# Fitting an antibody to an archaeal Nmd3-domain protein

The target was an Nmd3 N-terminal domain-containing protein from a Candidatus Woesearchaeota archaeon.

Target sequence: MQKQHNAEYFEAIIQIRPLNKEVIEYVFDLIKKRRDVFVSKTNFEKYGCDIYISDQRYAKSIGKRLKARFKGGILKKSMKLHSYSRIKSKKIYRVTICFRYENENQKDL

Starting antibody Fv: VH: EVQLQESGPSLVKPSQTLSLTCSVTGVSDDDIDWNWIRKFPGNKFEYMGYILFDGGTYYNPSLKSRISFTRDTSKNQFYLKLNSVTTEDTATYYCAIDNDEIWGAGTTVTVSS VL: DVVMTQSPVSLPVSLGDQASISCRSSQSLLYYGIITYLHWFLQKPGQSPKLLIYKNSNRASGVPDRFSGSGSGTDFTFKISRVEAEDLGVYFCFQTQHYPETFGGGTKLEIK

Modelled complex:
């Protein structure tokens, strides 16, 4: 029996700090290639970008790949217990992957 | 420098299985996304599919159950099998690694009796 | 499948001329309002394909600034500001927004 999720469903948030076009596009490239994972929303702010995705295991894999691709970046993971899923009737965890990458050679004009 | 090389037979008979190998050298990372693309006579390209660094495997629906990919990460090799070939599978077969910036030289496969 | 329509099929030019190639997709190539997954590559006779422009307007590493890409949604244009002999070959647009990924039919750039 296949699981069905509405478009607002998410299991993880990938946070990019500060805003960095190259890092953000790389994250979207990775999400796009995984056909069973979707973006439920994005927030763009002066301090950074938050990308909400439907699969926390893949979010952790994206974090690993960010560390490998963008040397010198700092990856922090947190996990927070969310009370219940109305669909599954059980405890749901939300994962936040925060990647901080300041590259003075990356200059947007 | 990163280099890709396709290898395999240049001639395959109809109904047989085409097997190709892609080898990469010069890669410093062990997380590689692998792609197969083919070019038919007449400059028509077809994206055949890819396997992601985490093992997620995706095939062009036009190739359905005829195609399979495997890899050997210890050898940095990526493999294509295409079953039940016909003359319409005659093409130049290319591998490419992730971000599609680096393509192999291609290997031409003719399917003929 | 998303249909990619390139024009012209053949583009004869003199060296030093500007060249312009059109690519139209049957569906929008814009991903989530942010990224346009339309790319351009060149294949010279007897050579591997070479990526020139990725994500609509970004030049790949080592690609001269006489090459440019522009467009949005479903209509895209590739330009060479001054054609050189090394630019001859077949140019392809290529979309990765929709599965399966699909290619244009190619535009052969050749000397008049």
């Amino acid at each position: 029996m296949q699981k069905q999720h509405n478009a607002e469903y998410f299991e993880a948030i990938i946070q990019i700090r500060p805003l960095n076009k190259e890092v953000i596009e790389y994250v979207f490239d990775l999400i796009k290639k995984r056909r069973d994972v979707f973006v439920s929303k994005t927030n763009f702010e002066k301090y950074g970008c938050d990308i909400y995705i439907s699969d926390q295991r893949y979010a952790k894999s994206i974090g690993k790949r960010l560390k490998a691709r963008f040397k010198g970046g700092i990856l922090k993971k947190s996990m927070k217990l969310h009370s219940y899923s109305r669909i599954k009737s059980k405890k749901i965890y939300r994962v936040t992957i925060c990647f901080r990458y300041e590259n003075e050679n990356q200059k947007d004009l | 420098e990163v280099q890709l090389q396709e290898s395999g037979p240049s001639l395959v008979k109809p109904s047989q299985t085409l097997s190709l190998t892609c080898s990469v050298t010069g890669v410093s990372d062990d997380d590689i996304d692998w792609n197969w693309i083919r070019k038919f006579p007449g400059n028509k390209f077809e994206y055949m599919g890819y396997i992601l660094f985490d093992g997620g495997t995706y095939y062009n629906p036009s190739l359905k159950s005829r195609i399979s990919f495997t890899r050997d990460t210890s050898k940095n090799q990526f493999y294509l099998k295409l079953n039940s070939v016909t003359t319409e599978d005659t093409a130049t077969y290319y591998c490419a690694i992730d971000n599609d910036e680096i393509w192999g030289a291609g290997t031409t496969v003719t399917v003929s009796s | 499948d998303v249909v990619m329509t390139q024009s012209p099929v053949s583009l004869p030019v003199s060296l030093g001329d500007q060249a312009s190639i059109s690519c139209r997709s049957s569906q929008s190539l814009l991903y989530y309002g942010i990224i346009t997954y339309l790319h351009w590559f060149l294949q010279k006779p007897g050579q591997s394909p070479k990526l020139l422009i990725y994500k609509n307007s970004n030049r790949a590493s080592g690609v001269p600034d006489r090459f440019s890409g522009s467009g949005s949604g479903t209509d895209f244009t590739f330009k060479i500001s001054r054609v050189e002999a090394e630019d001859l070959g077949v140019y392809f647009c290529f979309q990765t927004q929709h599965y399966p990924e699909t290619f244009g039919g190619g535009t052969k750039l050749e000397i008049k």

The site centred on a helix bearing Glu25, Phe28, Asp29, Lys32 and Lys33. It extended into the following loop, with Arg34 and Arg35, and onto a nearby strand and a second helix. Numbering is sequential along each chain, and residues without a heavy-chain or light-chain label belong to the target. All structures and outcomes were computed, not measured in a laboratory.

## The Lys33 and Phe28 patches

The first design combined heavy-chain Tyr50Asp with light-chain Tyr32Ala. The heavy-chain tyrosine had rested on Lys33 and hydrogen-bonded to its backbone, while the light-chain tyrosine had covered Val39 and Thr42. Relative to the starting antibody, the pair gave a poorer predicted binder. The aspartate paired with Arg35 and the alanine met Phe28, apparently too little to replace two rings.

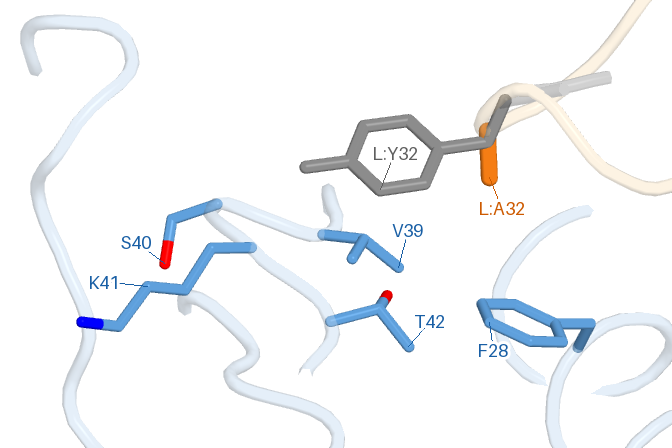
Light-chain Tyr32Ala near Phe28, Val39 and Thr42, with the old side chain gray, the new orange and target residues blue. Throughout, dashed lines are the polar contacts of just the one model drawn; some don't hold up in repeat predictions, and the text doesn't count them.

Light-chain Tyr32Gln and Ile34Phe replaced the same light-chain tyrosine and an isoleucine lying against Phe28 and Phe44. With both in place, the antibody was predicted to outbind the start, and it became the running best. The glutamine touched Phe28 and Val39, while the phenylalanine added Ile24 to the isoleucine's partners. The larger ring plausibly filled this hydrophobic patch better, although neither edit was tested alone.

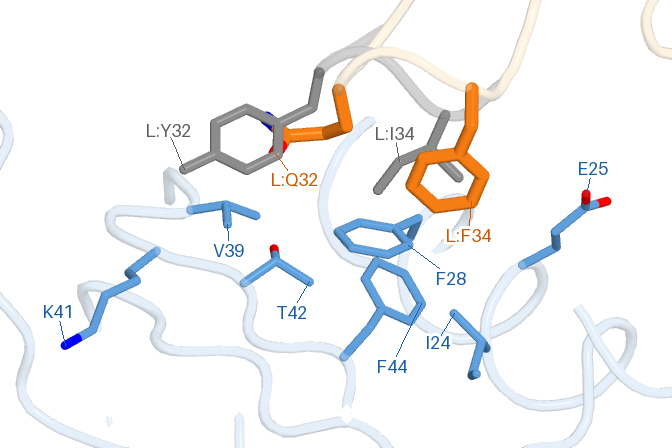
Light-chain Tyr32Gln and Ile34Phe near Ile24, Phe28, Val39 and Phe44.

Heavy-chain Tyr50Gln and Tyr58Phe removed the ring on Lys33 and a hydrogen-bond partner of Asp36. Bearing these edits, the antibody was expected to bind less strongly than the running best. The glutamine only grazed Lys33, and the phenylalanine lay against Arg34 and Arg35 without bonding to Asp36. Either loss could have mattered.

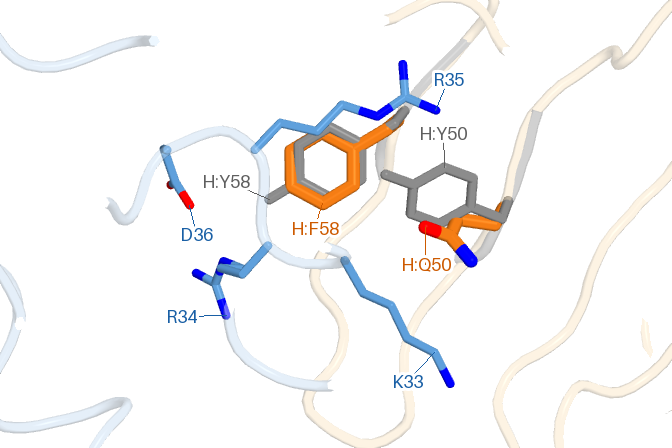
Heavy-chain Tyr58Phe and Tyr50Gln near Lys33, Arg34, Arg35 and Asp36.

Heavy-chain Tyr50Trp enlarged the ring on Lys33, while light-chain Tyr31Val removed one spanning Phe28 and Lys32. Together they sharply reduced predicted binding. Tryptophan preserved both interactions with Lys33, but valine made no lasting contact, suggesting that the light-chain ring was the greater loss.

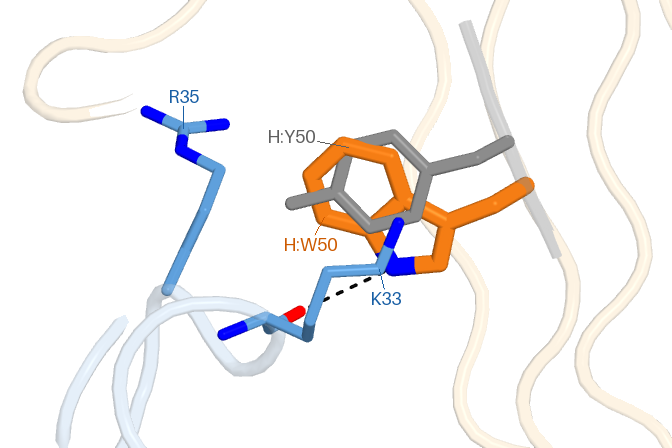
Heavy-chain Tyr50Trp beside Lys33 and Arg35.

## The basic side chains around Arg65, Arg34 and Lys32

Heavy-chain Tyr50Gln, at the Lys33 contact, was next paired with heavy-chain Phe53Asp, whose original ring lay against Tyr58, Ser61 and Arg65. In the model, this seemed to hurt binding. The aspartate formed a salt bridge with Arg65, and the glutamine merely brushed Lys33 and Arg35. A surface charge pair, competing with water, probably could not repay the lost packing.

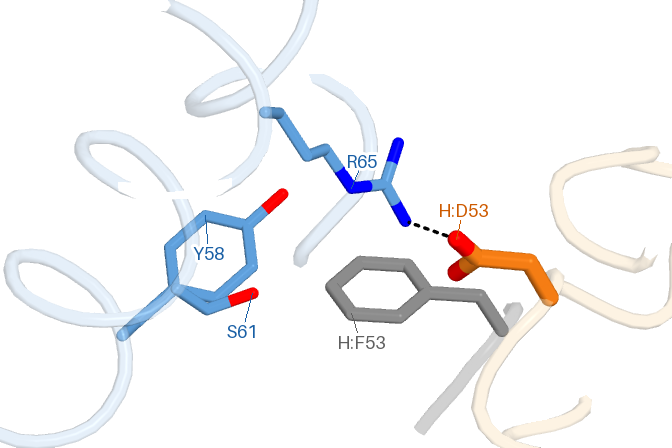
Heavy-chain Phe53Asp near Tyr58, Ser61 and Arg65.

Heavy-chain Asp33His and Asp54Trp replaced the salt-bridge partners of Arg65 and Arg34, respectively. The result was a poorer predicted binder than the running best. Histidine settled against Lys33, and tryptophan against Arg34 and Tyr58. At these positions, complementary charge appeared more useful than added bulk.

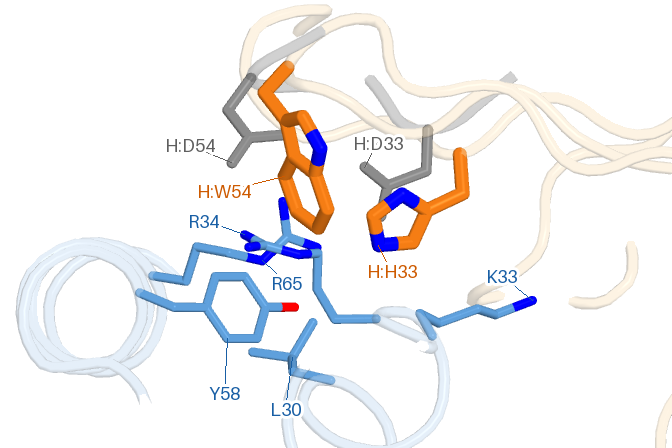
Heavy-chain Asp54Trp and Asp33His near Lys33, Arg34, Tyr58 and Arg65.

Heavy-chain Asp54Glu lengthened the acid paired with Arg34, and light-chain Tyr31Gln replaced the ring across Phe28 and Lys32. This design was predicted to fall far short of the running best. Glutamate lost the salt bridge despite keeping its charge. Glutamine hydrogen-bonded to Lys32 but left Phe28, again suggesting that this position needed a ring.

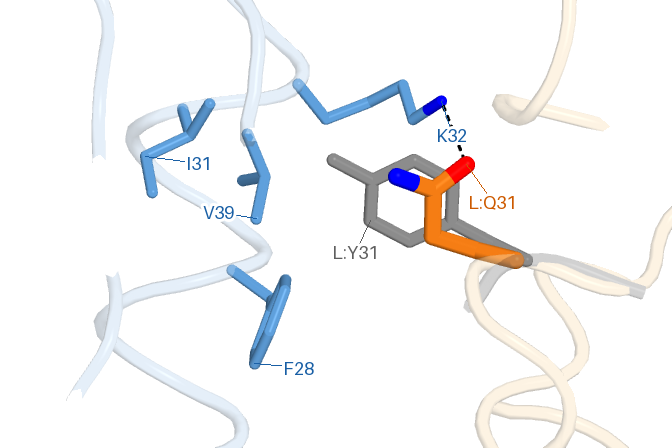
Light-chain Tyr31Gln near Phe28, Ile31, Lys32 and Val39.

Heavy-chain Phe53Tyr added a hydroxyl to the ring on Tyr58, Ser61 and Arg65. Light-chain Tyr37His shortened a residue that bonded to Asp29 and leaned on Lys32. Bearing both, the antibody was computed to bind less strongly. The new tyrosine hydrogen-bonded to Ser61 but left Tyr58, and the histidine kept only Lys32. The added bonds apparently did not offset those losses.

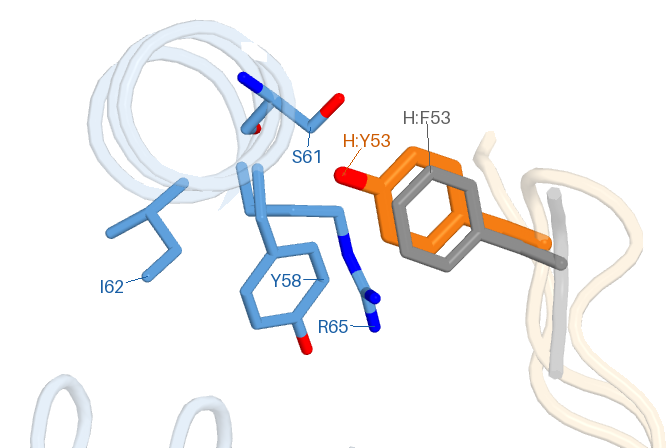
Heavy-chain Phe53Tyr near Tyr58, Ser61 and Arg65.

Heavy-chain Asn99Asp changed a residue that grazed Arg65, while light-chain Gln97Leu changed one that touched and hydrogen-bonded to Lys32. The edits boosted predicted binding and were carried forward. Leucine kept the packing without the bonds, and the aspartate sat near the like-charged Asp29. Some packing appeared elsewhere, including heavy-chain Phe53 against Leu30, but two salt bridges disappeared. The contacts did not readily explain the gain.

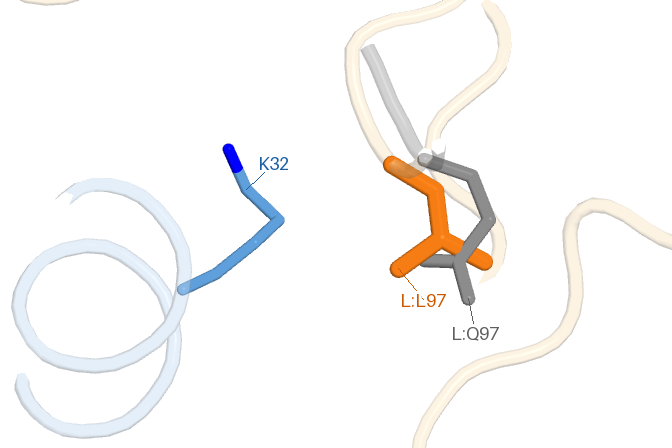
Light-chain Gln97Leu beside Lys32.

## The Arg35 loop and the acidic side of the helix

Heavy-chain Tyr58Trp replaced a ring that covered Arg34 and Arg35 and bonded to Asp36 and the Arg35 backbone. Light-chain His98Tyr altered a marginal contact with Arg35. The pair seemed to weaken modelled binding. Tryptophan retained only packing against Arg35, and the new tyrosine found no stable partner. As with phenylalanine at heavy-chain position 58, the missing hydroxyl was a likely cost.

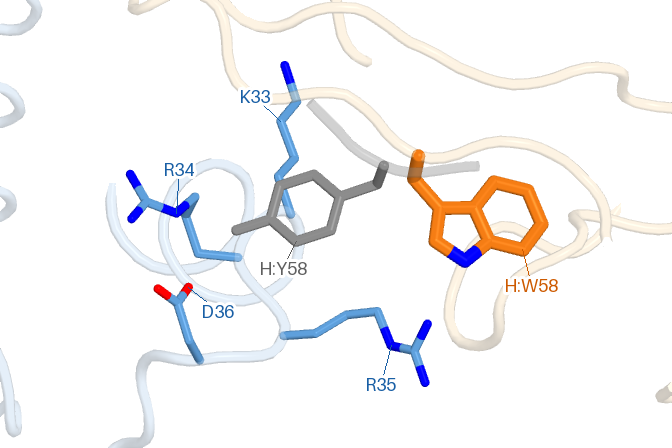
Heavy-chain Tyr58Trp near Arg34, Arg35 and Asp36.

Heavy-chain Asp33Ser removed the acid facing Arg65, and light-chain Lys55Thr removed the base bridging Glu25 and Asp29. Relative to the running best, they made a far poorer predicted binder. Serine held no contact, threonine scarcely reached Glu25, and light-chain Tyr37 lost Asp29. Short neutral residues probably could not substitute for these charged anchors.

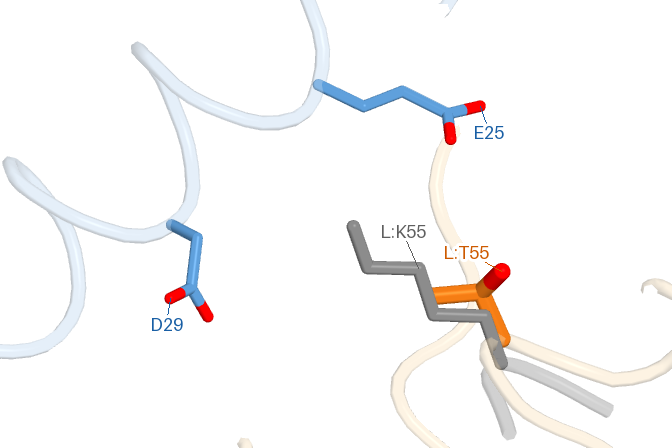
Light-chain Lys55Thr beside Glu25 and Asp29.

Heavy-chain Tyr50Ile replaced a tyrosine then engaging Lys33 and Arg35, while light-chain Tyr37Ala replaced one engaging Asp29 and Lys32. With these in place, the antibody was predicted to underperform the running best. Isoleucine made no persistent contact and alanine only skimmed Lys32, presumably because both lacked tyrosine's reach and hydroxyl.

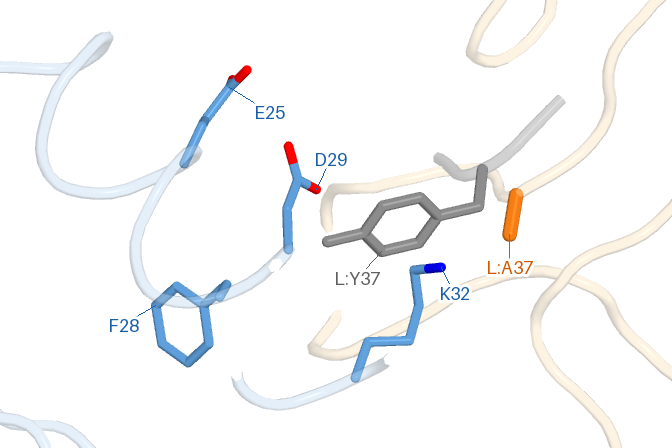
Light-chain Tyr37Ala near Glu25, Phe28, Asp29 and Lys32.

Heavy-chain Asp98Gly removed a side chain that by then had no steady target partner, and light-chain Ile35Val trimmed one lying on Glu25 and Phe28. This antibody was predicted to bind more strongly and became the running best. Glycine's backbone hydrogen-bonded to Lys33. Valine kept both contacts, while neighbouring light-chain Phe34 gained Lys21, Glu25 and Leu109. The smaller residues may have let the loops settle closer.

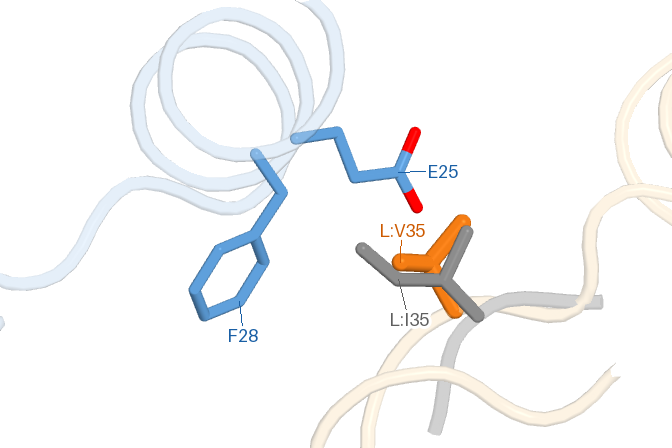
Light-chain Ile35Val beside Glu25 and Phe28.

## The aromatic contacts and their neighbours

Heavy-chain Tyr50Trp and Phe53Leu changed the ring on Lys33 and the ring across Tyr58, Ser61 and Arg65. They reduced predicted binding. Tryptophan touched Lys33 without the backbone bond, leucine hardly reached Arg65, and heavy-chain Tyr58 lost its bonds to Arg34 and Asp36. Shape seemed to matter beyond hydrophobicity alone.

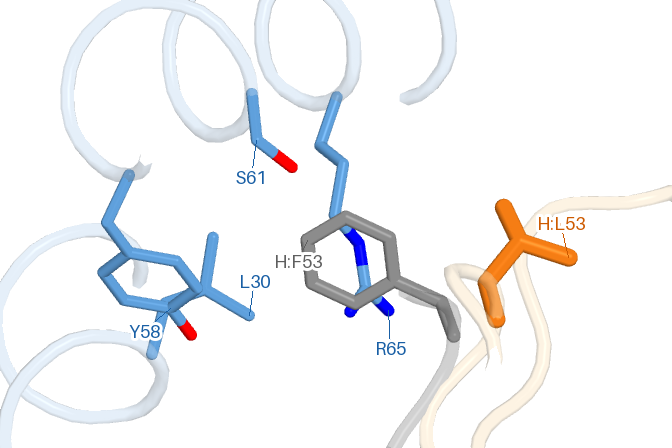
Heavy-chain Phe53Leu near Leu30, Tyr58, Ser61 and Arg65.

Light-chain Phe34Gln and Tyr99Glu replaced the ring in the patch around Ile24, Phe28 and Phe44 and the ring against Arg35. The pair seemed to hurt predicted binding severely. No reliable bound arrangement emerged, so new contacts could not be assigned. Loss of the hydrophobic anchor was a plausible cause.

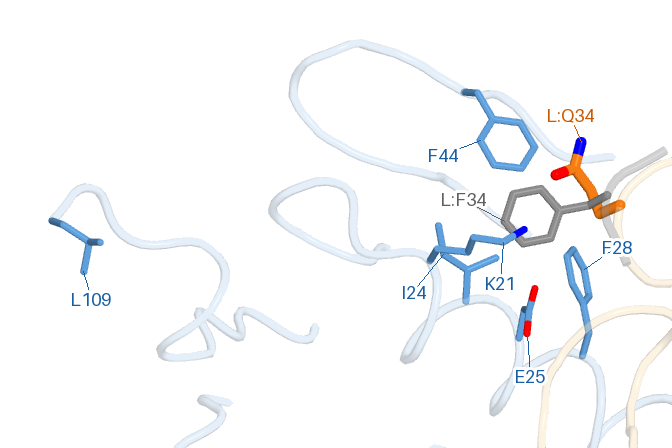
Light-chain Phe34Gln with Ile24, Phe28, Phe44 and neighbouring target residues.

Light-chain Val35Ile restored the larger residue on Glu25 and Phe28, and light-chain Leu97Asp replaced a leucine that no longer held Lys32. They made a poorer predicted binder than the running best. Although aspartate formed a salt bridge with Lys32 and isoleucine kept valine's partners, light-chain Phe34 lost Lys21, Glu25 and Leu109. Those contacts had come and gone with valine, suggesting that it helped seat the adjacent ring.

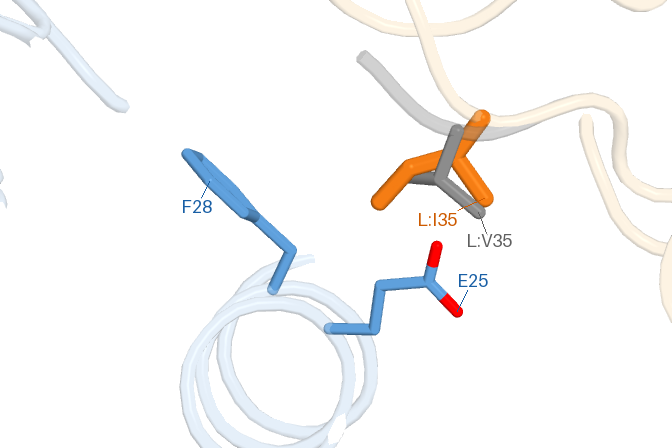
Light-chain Val35Ile beside Glu25 and Phe28.

## The assembled interface

The best design carried heavy-chain Asp98Gly and Asn99Asp with light-chain Tyr32Gln, Ile34Phe, Ile35Val and Gln97Leu. Its interface was modelled with confidence, and its predicted binding was far better than that of the start.

Final sequence: VH: EVQLQESGPSLVKPSQTLSLTCSVTGVSDDDIDWNWIRKFPGNKFEYMGYILFDGGTYYNPSLKSRISFTRDTSKNQFYLKLNSVTTEDTATYYCAIGDDEIWGAGTTVTVSS VL: DVVMTQSPVSLPVSLGDQASISCRSSQSLLYQGFVTYLHWFLQKPGQSPKLLIYKNSNRASGVPDRFSGSGSGTDFTFKISRVEAEDLGVYFCFQTLHYPETFGGGTKLEIK

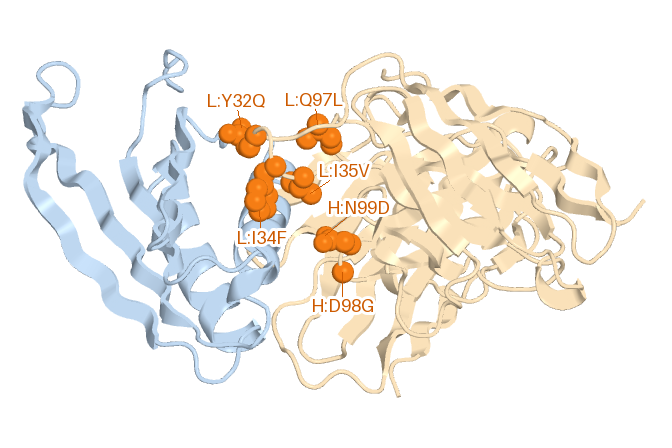
The final complex, with the target pale blue, the antibody pale orange and side chains differing from the start as orange spheres.

Because edits came in pairs, individual preferences remained inferences. Around Phe28, the predictions favored aromatic rings at light-chain positions 31 and 34, with a compact valine at 35. The acidic side of the helix suited light-chain Lys55, pairing with Glu25 and Asp29, and light-chain Tyr37, bonding to Asp29.

Across the basic surface, they favored a mixture of acids and rings. Heavy-chain Asp33 and Asp54 paired with Arg65 and Arg34, while heavy-chain Tyr50, Phe53 and Tyr58 lay against lysine and arginine side chains, with both tyrosines adding hydrogen bonds. In the final model, Lys33 also met the backbone of heavy-chain Gly98 and the charges of heavy-chain Asp33 and Asp99.

The predictions argued against trading the anchoring rings for salt bridges, enlarging the heavy-chain tyrosines to tryptophan, and neutralizing or lengthening the charged anchors.